Biochemist: A phenylalanine on a target helix lies at the centre of this site, on a HEPN AbiU2-like domain-containing protein from Psychroflexus.

The target is: MEKHLLKIIQTQGVLIMTLKHNVDYMEAYAVFRRKELININHLLRLYHLVQNDSVLILYKLIKNDESYSLDNLKALLFSNKLIDKKDNFLKAVSISKKIKKKYKQLNIEEIRDTYIGHFDLSRNEHYIKSKDFKLLSEYLQDYFWYIESLFGEERTDVDRFSYKSLMPILDLEIKNHKKNNQ

The starting minibinder is: MSIEELFKEEGEEFFEQLLELIEDAENPKEQLKDFFSDDDEDSDELIKEFLEFAEKKGRFSKLS

Predicted structure:
Amino acid sequence: MEKHLLKIIQTQGVLIMTLKHNVDYMEAYAVFRRKELININHLLRLYHLVQNDSVLILYKLIKNDESYSLDNLKALLFSNKLIDKKDNFLKAVSISKKIKKKYKQLNIEEIRDTYIGHFDLSRNEHYIKSKDFKLLSEYLQDYFWYIESLFGEERTDVDRFSYKSLMPILDLEIKNHKKNNQ
Amino acid sequence: MSIEELFKEEGEEFFEQLLELIEDAENPKEQLKDFFSDDDEDSDELIKEFLEFAEKKGRFSKLS
Repeated sequence: MEKHLLKIIQTQGVLIMTLKHNVDYMEAYAVFRRKELININHLLRLYHLVQNDSVLILYKLIKNDESYSLDNLKALLFSNKLIDKKDNFLKAVSISKKIKKKYKQLNIEEIRDTYIGHFDLSRNEHYIKSKDFKLLSEYLQDYFWYIESLFGEERTDVDRFSYKSLMPILDLEIKNHKKNNQ
Repeated sequence: MSIEELFKEEGEEFFEQLLELIEDAENPKEQLKDFFSDDDEDSDELIKEFLEFAEKKGRFSKLS
């Protein structure tokens, strides 16, 4: 049980850190795009894939009925009586409520269903701003700090297991673009 | 498994454990609302049942 629980927490952490890396890429690309006024086709394609991945990560954490979702992990921690630090658990719960409220305000489930997941020809174009992904990512990182705190001083190094940052790819392509235009 | 499903399986044991979690909380009413899932009618009903349980246990003043 304890090893299985740690695996579930690690999986949730991998998703949260992957979202952080996605947000970092989206913000950096937006700055590059505005500054250079140039679309590099592969970087634009990657930006859209990263947006789609971010929507799916949020769906998995909030709406999908998986053990690593916010609601299911809350119930699992509560039912296993593994809550020595009650204030930290309650703080994580409070932050998770803010996350779910923002998720609902952004209509992310509708975007996932109509634009990304189901290819619905009647869908309306809808965009989530990178600043809204950033806010949710920051809330999720705050939340996860409190989840990790329930297990003493040891932290799971979830960044090692998350999808790696795409920033080196962006940096390389920016350098190549500048070189070709000089 | 949701919190609501856990209540259905554990009954009063669930409420006893929740009382132990929330009794010393800084903002017990607000934190109690945050603990349950968002769908207001179902959560409000469970909160009312919990408050009745807490009153029976003599712990009502902190949660009122």

How do they meet?

Structural biologist: Every structure and binding effect here is a model prediction, not an experimental finding. That phenylalanine is F78, surrounded by binder L6, F14, Q17, L18, L21 and F35. Nearby, binder E13 pairs with target K81, and binder D34 hydrogen-bonds to target S94. The binder has 64 residues, and every higher number we mention belongs to the target. Each design is compared with the reference, the best so far.

Biochemist: What happens with E13L and D34Q?

Structural biologist: The design ranks far worse. Leucine in helix 2 loses the salt bridge to K81. Glutamine in helix 3 keeps the S94 hydrogen bond but leaves K97, and binder I22 loses L90. Removing two acids near lysines plausibly hurts, though their effects cannot be separated.

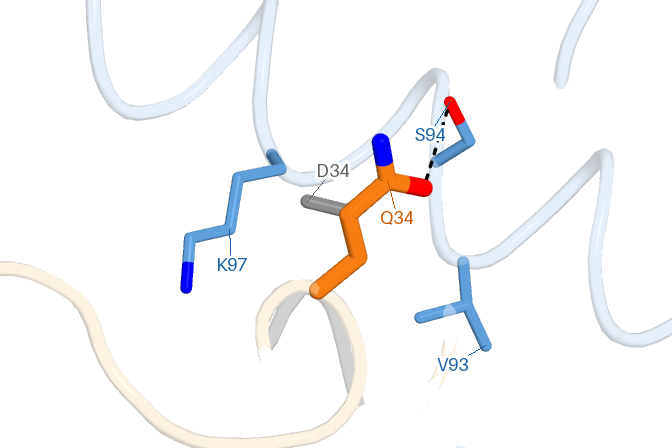
D34Q beside target V93, S94 and K97, with the old side chain gray, the new one orange and target residues blue. In every panel, a dashed line is a polar contact in that particular model; only those that persist from model to model count as bonds in the text.

Biochemist: And E13V with F36D?

Structural biologist: This also ranks far worse. No reliable pose emerges, so the new contacts are unknown. Valine cannot pair with K81, while loop residue F36, which only grazed K74 and K97, might support the binder's own fold.

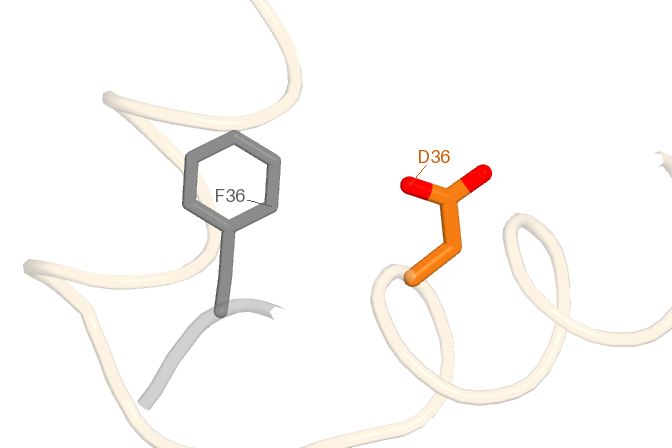
F36D overlaid on the reference pose, with no target residue close enough to draw.

Biochemist: How about L6E and K33R?

Structural biologist: That pair ranks worse. L6 in helix 1 rests against F78 and S79; glutamate hydrogen-bonds to S79 but abandons the ring, probably a poor trade. In helix 3, arginine merely brushes K97, losing K33's backbone hydrogen bond.

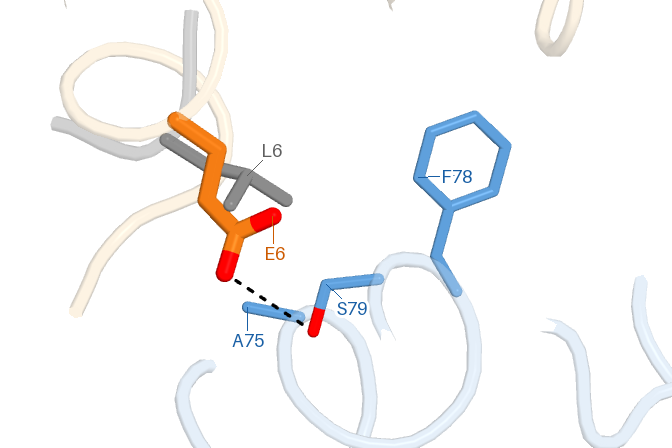
L6E with target A75, F78 and S79.

Biochemist: What do L18M and F35L do?

Structural biologist: They rank far worse, leaving the binder's placement uncertain. In the reference, L18 in helix 2 touches F78, while F35 in helix 3 meets F78 and F89 and makes a backbone hydrogen bond to K74. Both replacements remain hydrophobic, suggesting that shape matters too.

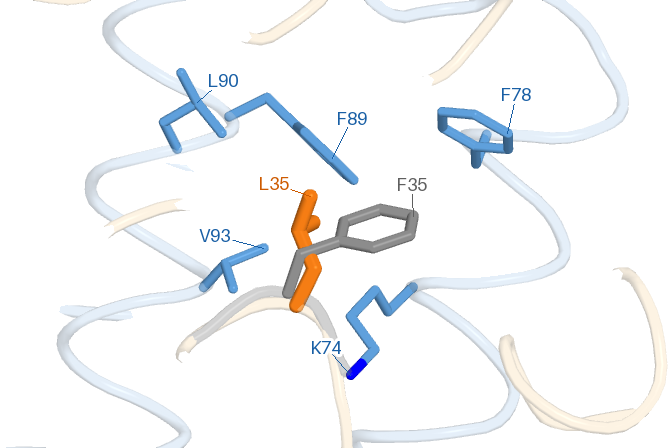
F35L among target K74, F78, F89, L90 and V93.

Biochemist: And F14A with Q31N?

Structural biologist: This design ranks better and becomes the reference, carrying both substitutions forward. Alanine in helix 2 hardly reaches F78, but binder F7 now lies against that ring, perhaps because there is more room. N31 in helix 3 preserves the L90 contact. The gain comes despite binder D38 approaching the like-charged D71, and neither substitution can take sole credit.

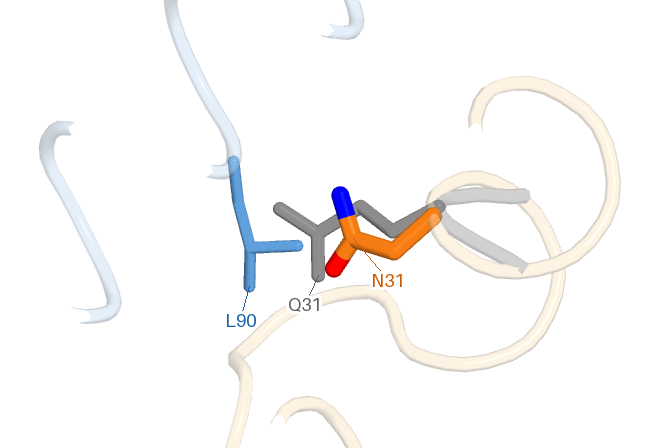
Q31N beside target L90.

Biochemist: What about A14L and F35I?

Structural biologist: The ranking is far worse, with no dependable pose. Leucine adds bulk where alanine only skimmed F78, and branched isoleucine replaces the ring that lay against it. As with F35L, lost aromatic packing is a possible cause.

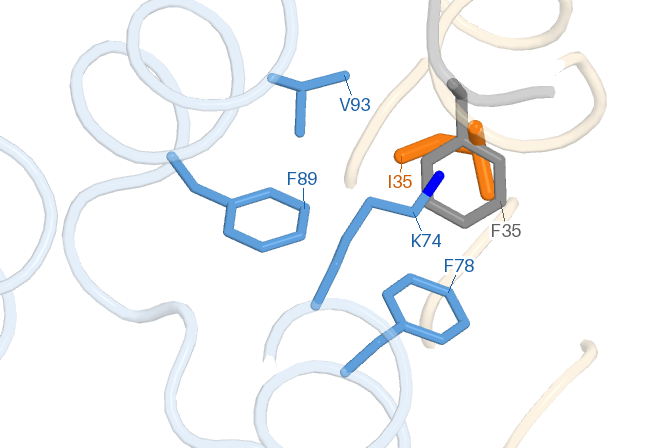
F35I with target K74, F78, F89 and V93.

Biochemist: How do D34V and S37Q fare?

Structural biologist: They rank far worse, and the complex is unresolved. Valine cannot reproduce D34's side-chain hydrogen bonding near S94 or its charge beside K97. Loop residue S37 hydrogen-bonds to K100 in this reference, and glutamine may be too long for that geometry.

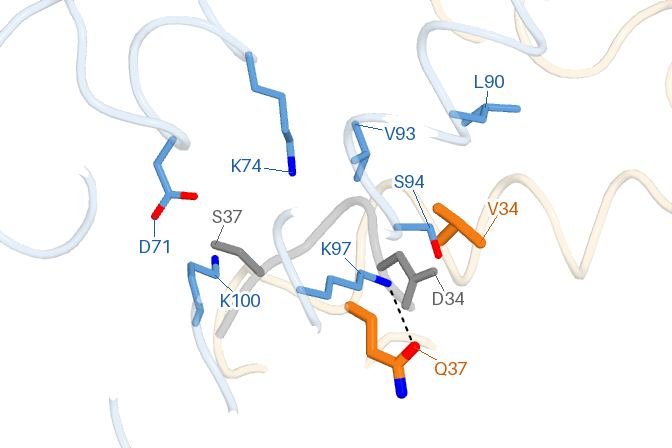
D34V and S37Q with target residues including S94, K97 and K100.

Biochemist: And Q17L with L18Y?

Structural biologist: Again the design ranks far worse, without a trustworthy pose. Q17 in helix 2 touches F78 and K81 and hydrogen-bonds to the F78 backbone, which a leucine side chain cannot do. Tyrosine at 18 may also crowd F78.

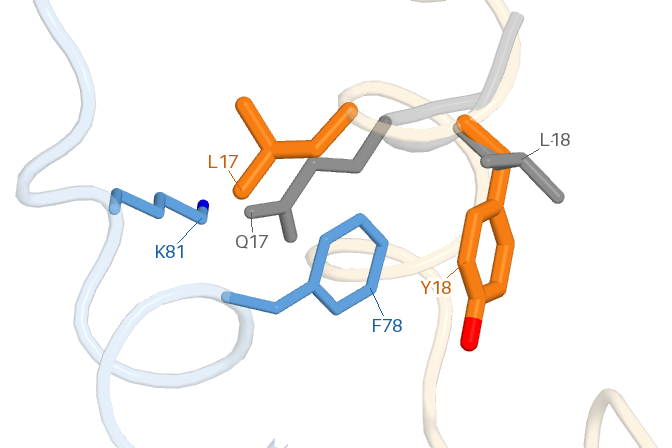
Q17L and L18Y overlaid on the reference pose beside target F78 and K81.

Biochemist: What comes of M1T and N31D?

Structural biologist: Together they rank far worse. The terminal methionine only grazed N72 and A75, threonine makes no lasting contact, and D31 still touches L90. Charge beside that leucine may be unfavorable, but the contacts do not explain so large a drop.

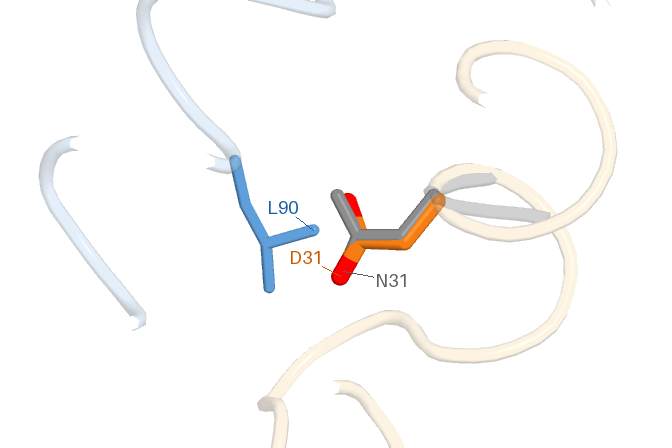
N31D beside target L90.

Biochemist: How about Q17Y and S64Q?

Structural biologist: This one ranks better, and both substitutions enter the reference. Tyrosine keeps the packing against F78 and K81, while its hydrogen bond goes to the backbone of target loop residue I83 instead of F78. Binder E10 gains a salt bridge to K81, and L21 trades L90 for I83. Terminal position 64 has no stable contact either way, so tyrosine's reach and ring are the likelier explanation, though that is an inference.

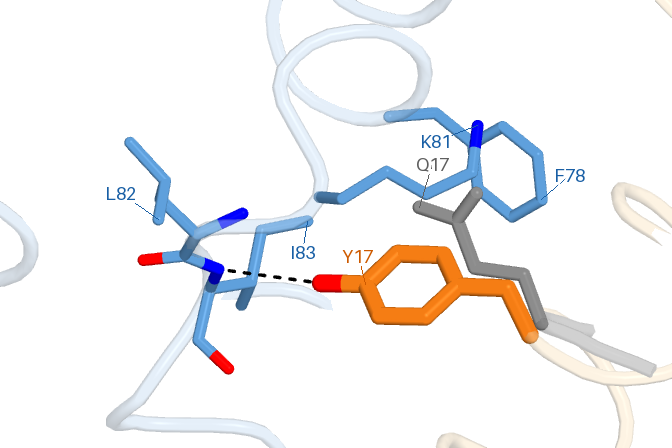
Q17Y with target F78, K81, L82 and I83.

Biochemist: What do E4Q and E12D do?

Structural biologist: The design ranks about the same, so the reference stays. These positions, in helices 1 and 2, make no steady contact with the target before or after.

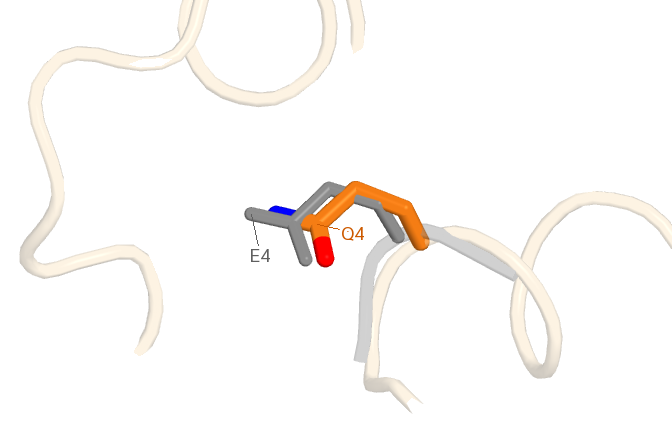
E4Q, with no target residue close enough to draw.

Biochemist: And E4Q with E41P?

Structural biologist: The ranking is essentially unchanged, and neither is kept. Position 41 in helix 4, like position 4, stays off the interface. Binder E13 gains a salt bridge to K81 without evident benefit.

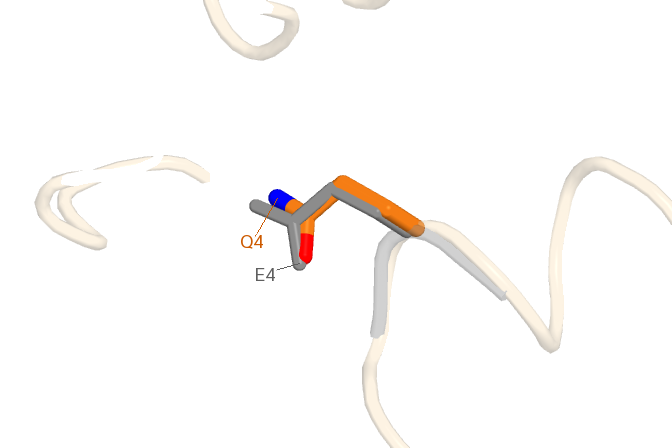
E4Q in this design, with no target residue within drawing range.

Biochemist: What about F7I and S37A?

Structural biologist: That design ranks far worse and cannot be placed confidently. F7 in helix 1 lies against F78, whereas S37 now only brushes K97 and K100. Losing the aromatic ring seems the likelier cause, but it is not isolated.

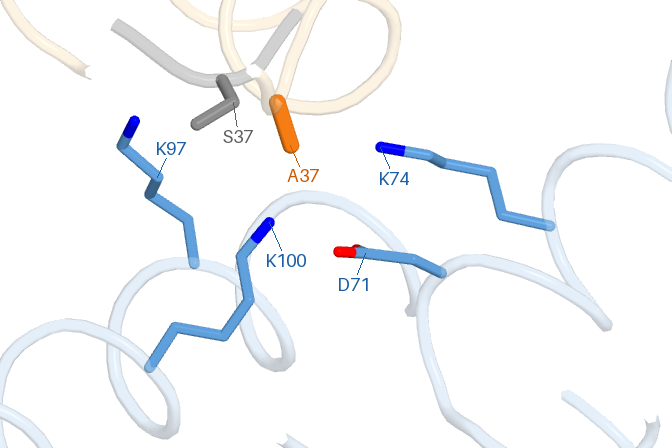
S37A overlaid on the reference pose with target D71, K74, K97 and K100.

Biochemist: How do L6D and A14I fare?

Structural biologist: They rank far worse, with the pose in doubt. Aspartate puts charge where leucine covered F78 and S79, echoing L6E. Isoleucine at 14 may also crowd the packing around F78, which alanine scarcely touched.

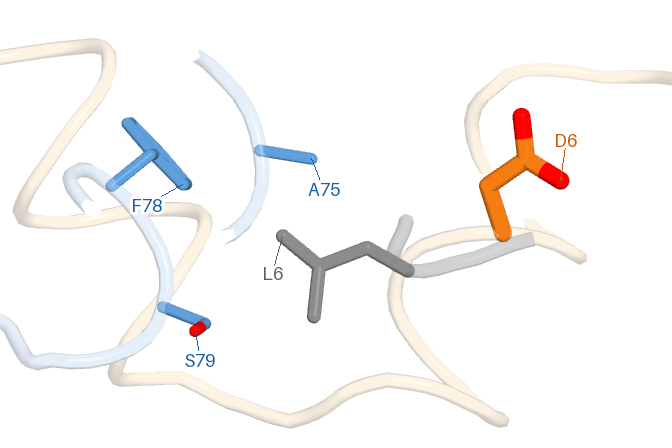
L6D overlaid on the reference pose with target A75, F78 and S79.

Biochemist: And E10K with E41P?

Structural biologist: It ranks about level with the reference, which stays. Lysine in helix 1 loses the K81 salt bridge, and Y17 loses its I83 hydrogen bond. Meanwhile binder I3 reaches F78, and F36 gains a backbone hydrogen bond to K97. Either these compensate or the lost contacts contribute little.

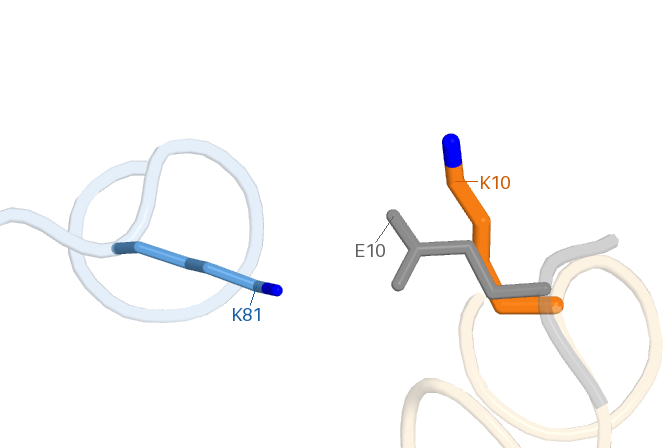
E10K beside target K81.

Biochemist: What happens with E10I and D39E?

Structural biologist: This pair ranks far worse and yields no reliable arrangement. Isoleucine cannot pair with K81, but the E10K design tolerates that loss, and loop residue D39 has no steady target contact. The contacts leave this result unexplained.

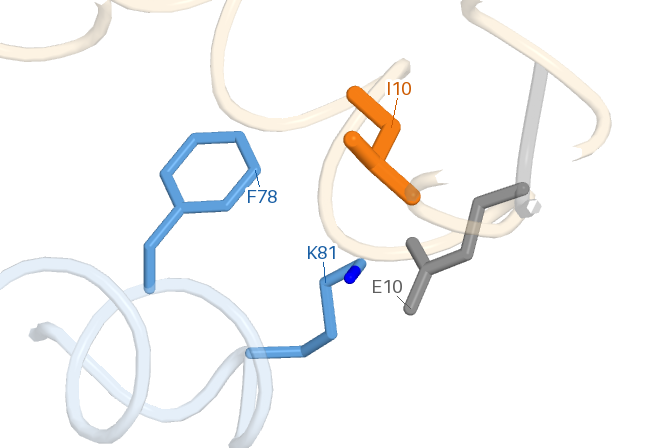
E10I overlaid on the reference pose with target F78 and K81.

Biochemist: How about L6F and Y17F?

Structural biologist: They rank far worse, with no convincing pose. Phenylalanine may be too bulky for L6's place against F78 and S79. At 17 it lacks the hydroxyl for bonding to I83, although the E10K design loses that bond without an overall penalty.

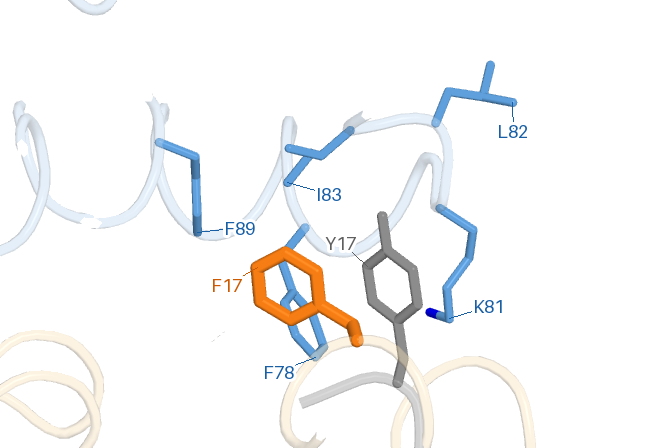
Y17F overlaid on the reference pose with target F78, K81, L82, I83 and F89.

Biochemist: Which design is best overall?

Structural biologist: The one carrying F14A, Q17Y, Q31N and S64Q. It ranks far better than the start, and its predicted interface is confident.

Its sequence is: MSIEELFKEEGEEAFEYLLELIEDAENPKENLKDFFSDDDEDSDELIKEFLEFAEKKGRFSKLQ

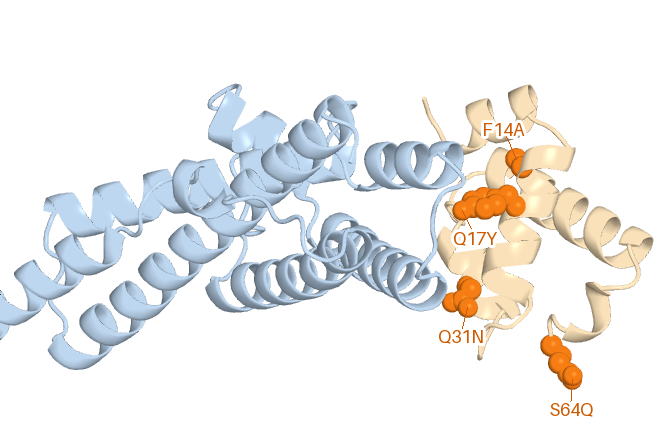
The final complex, with the target pale blue, the binder pale orange and side chains that differ from the start as orange spheres.

Biochemist: So what does this target want from a binder?

Structural biologist: The predictions favor a fitted hydrophobic collar around target F78: leucines at binder 6, 18 and 21, and aromatic rings at 7 and 35. They favor small alanine at 14 and tyrosine at 17, reaching the I83 backbone. At the edges, binder I3 covers K74 and A75, I22 and neutral N31 meet L90, and acidic D34 sits against S94 and K97. The salt bridge from E10 to K81 appears replaceable.

Because the substitutions come in pairs, rules for single positions remain inferences. Still, the predictions argue against acids at 6 or 31, aliphatic replacements at 7 or 35, removing the acid at 34, and reshaping the leucines at 6 and 18 that face F78.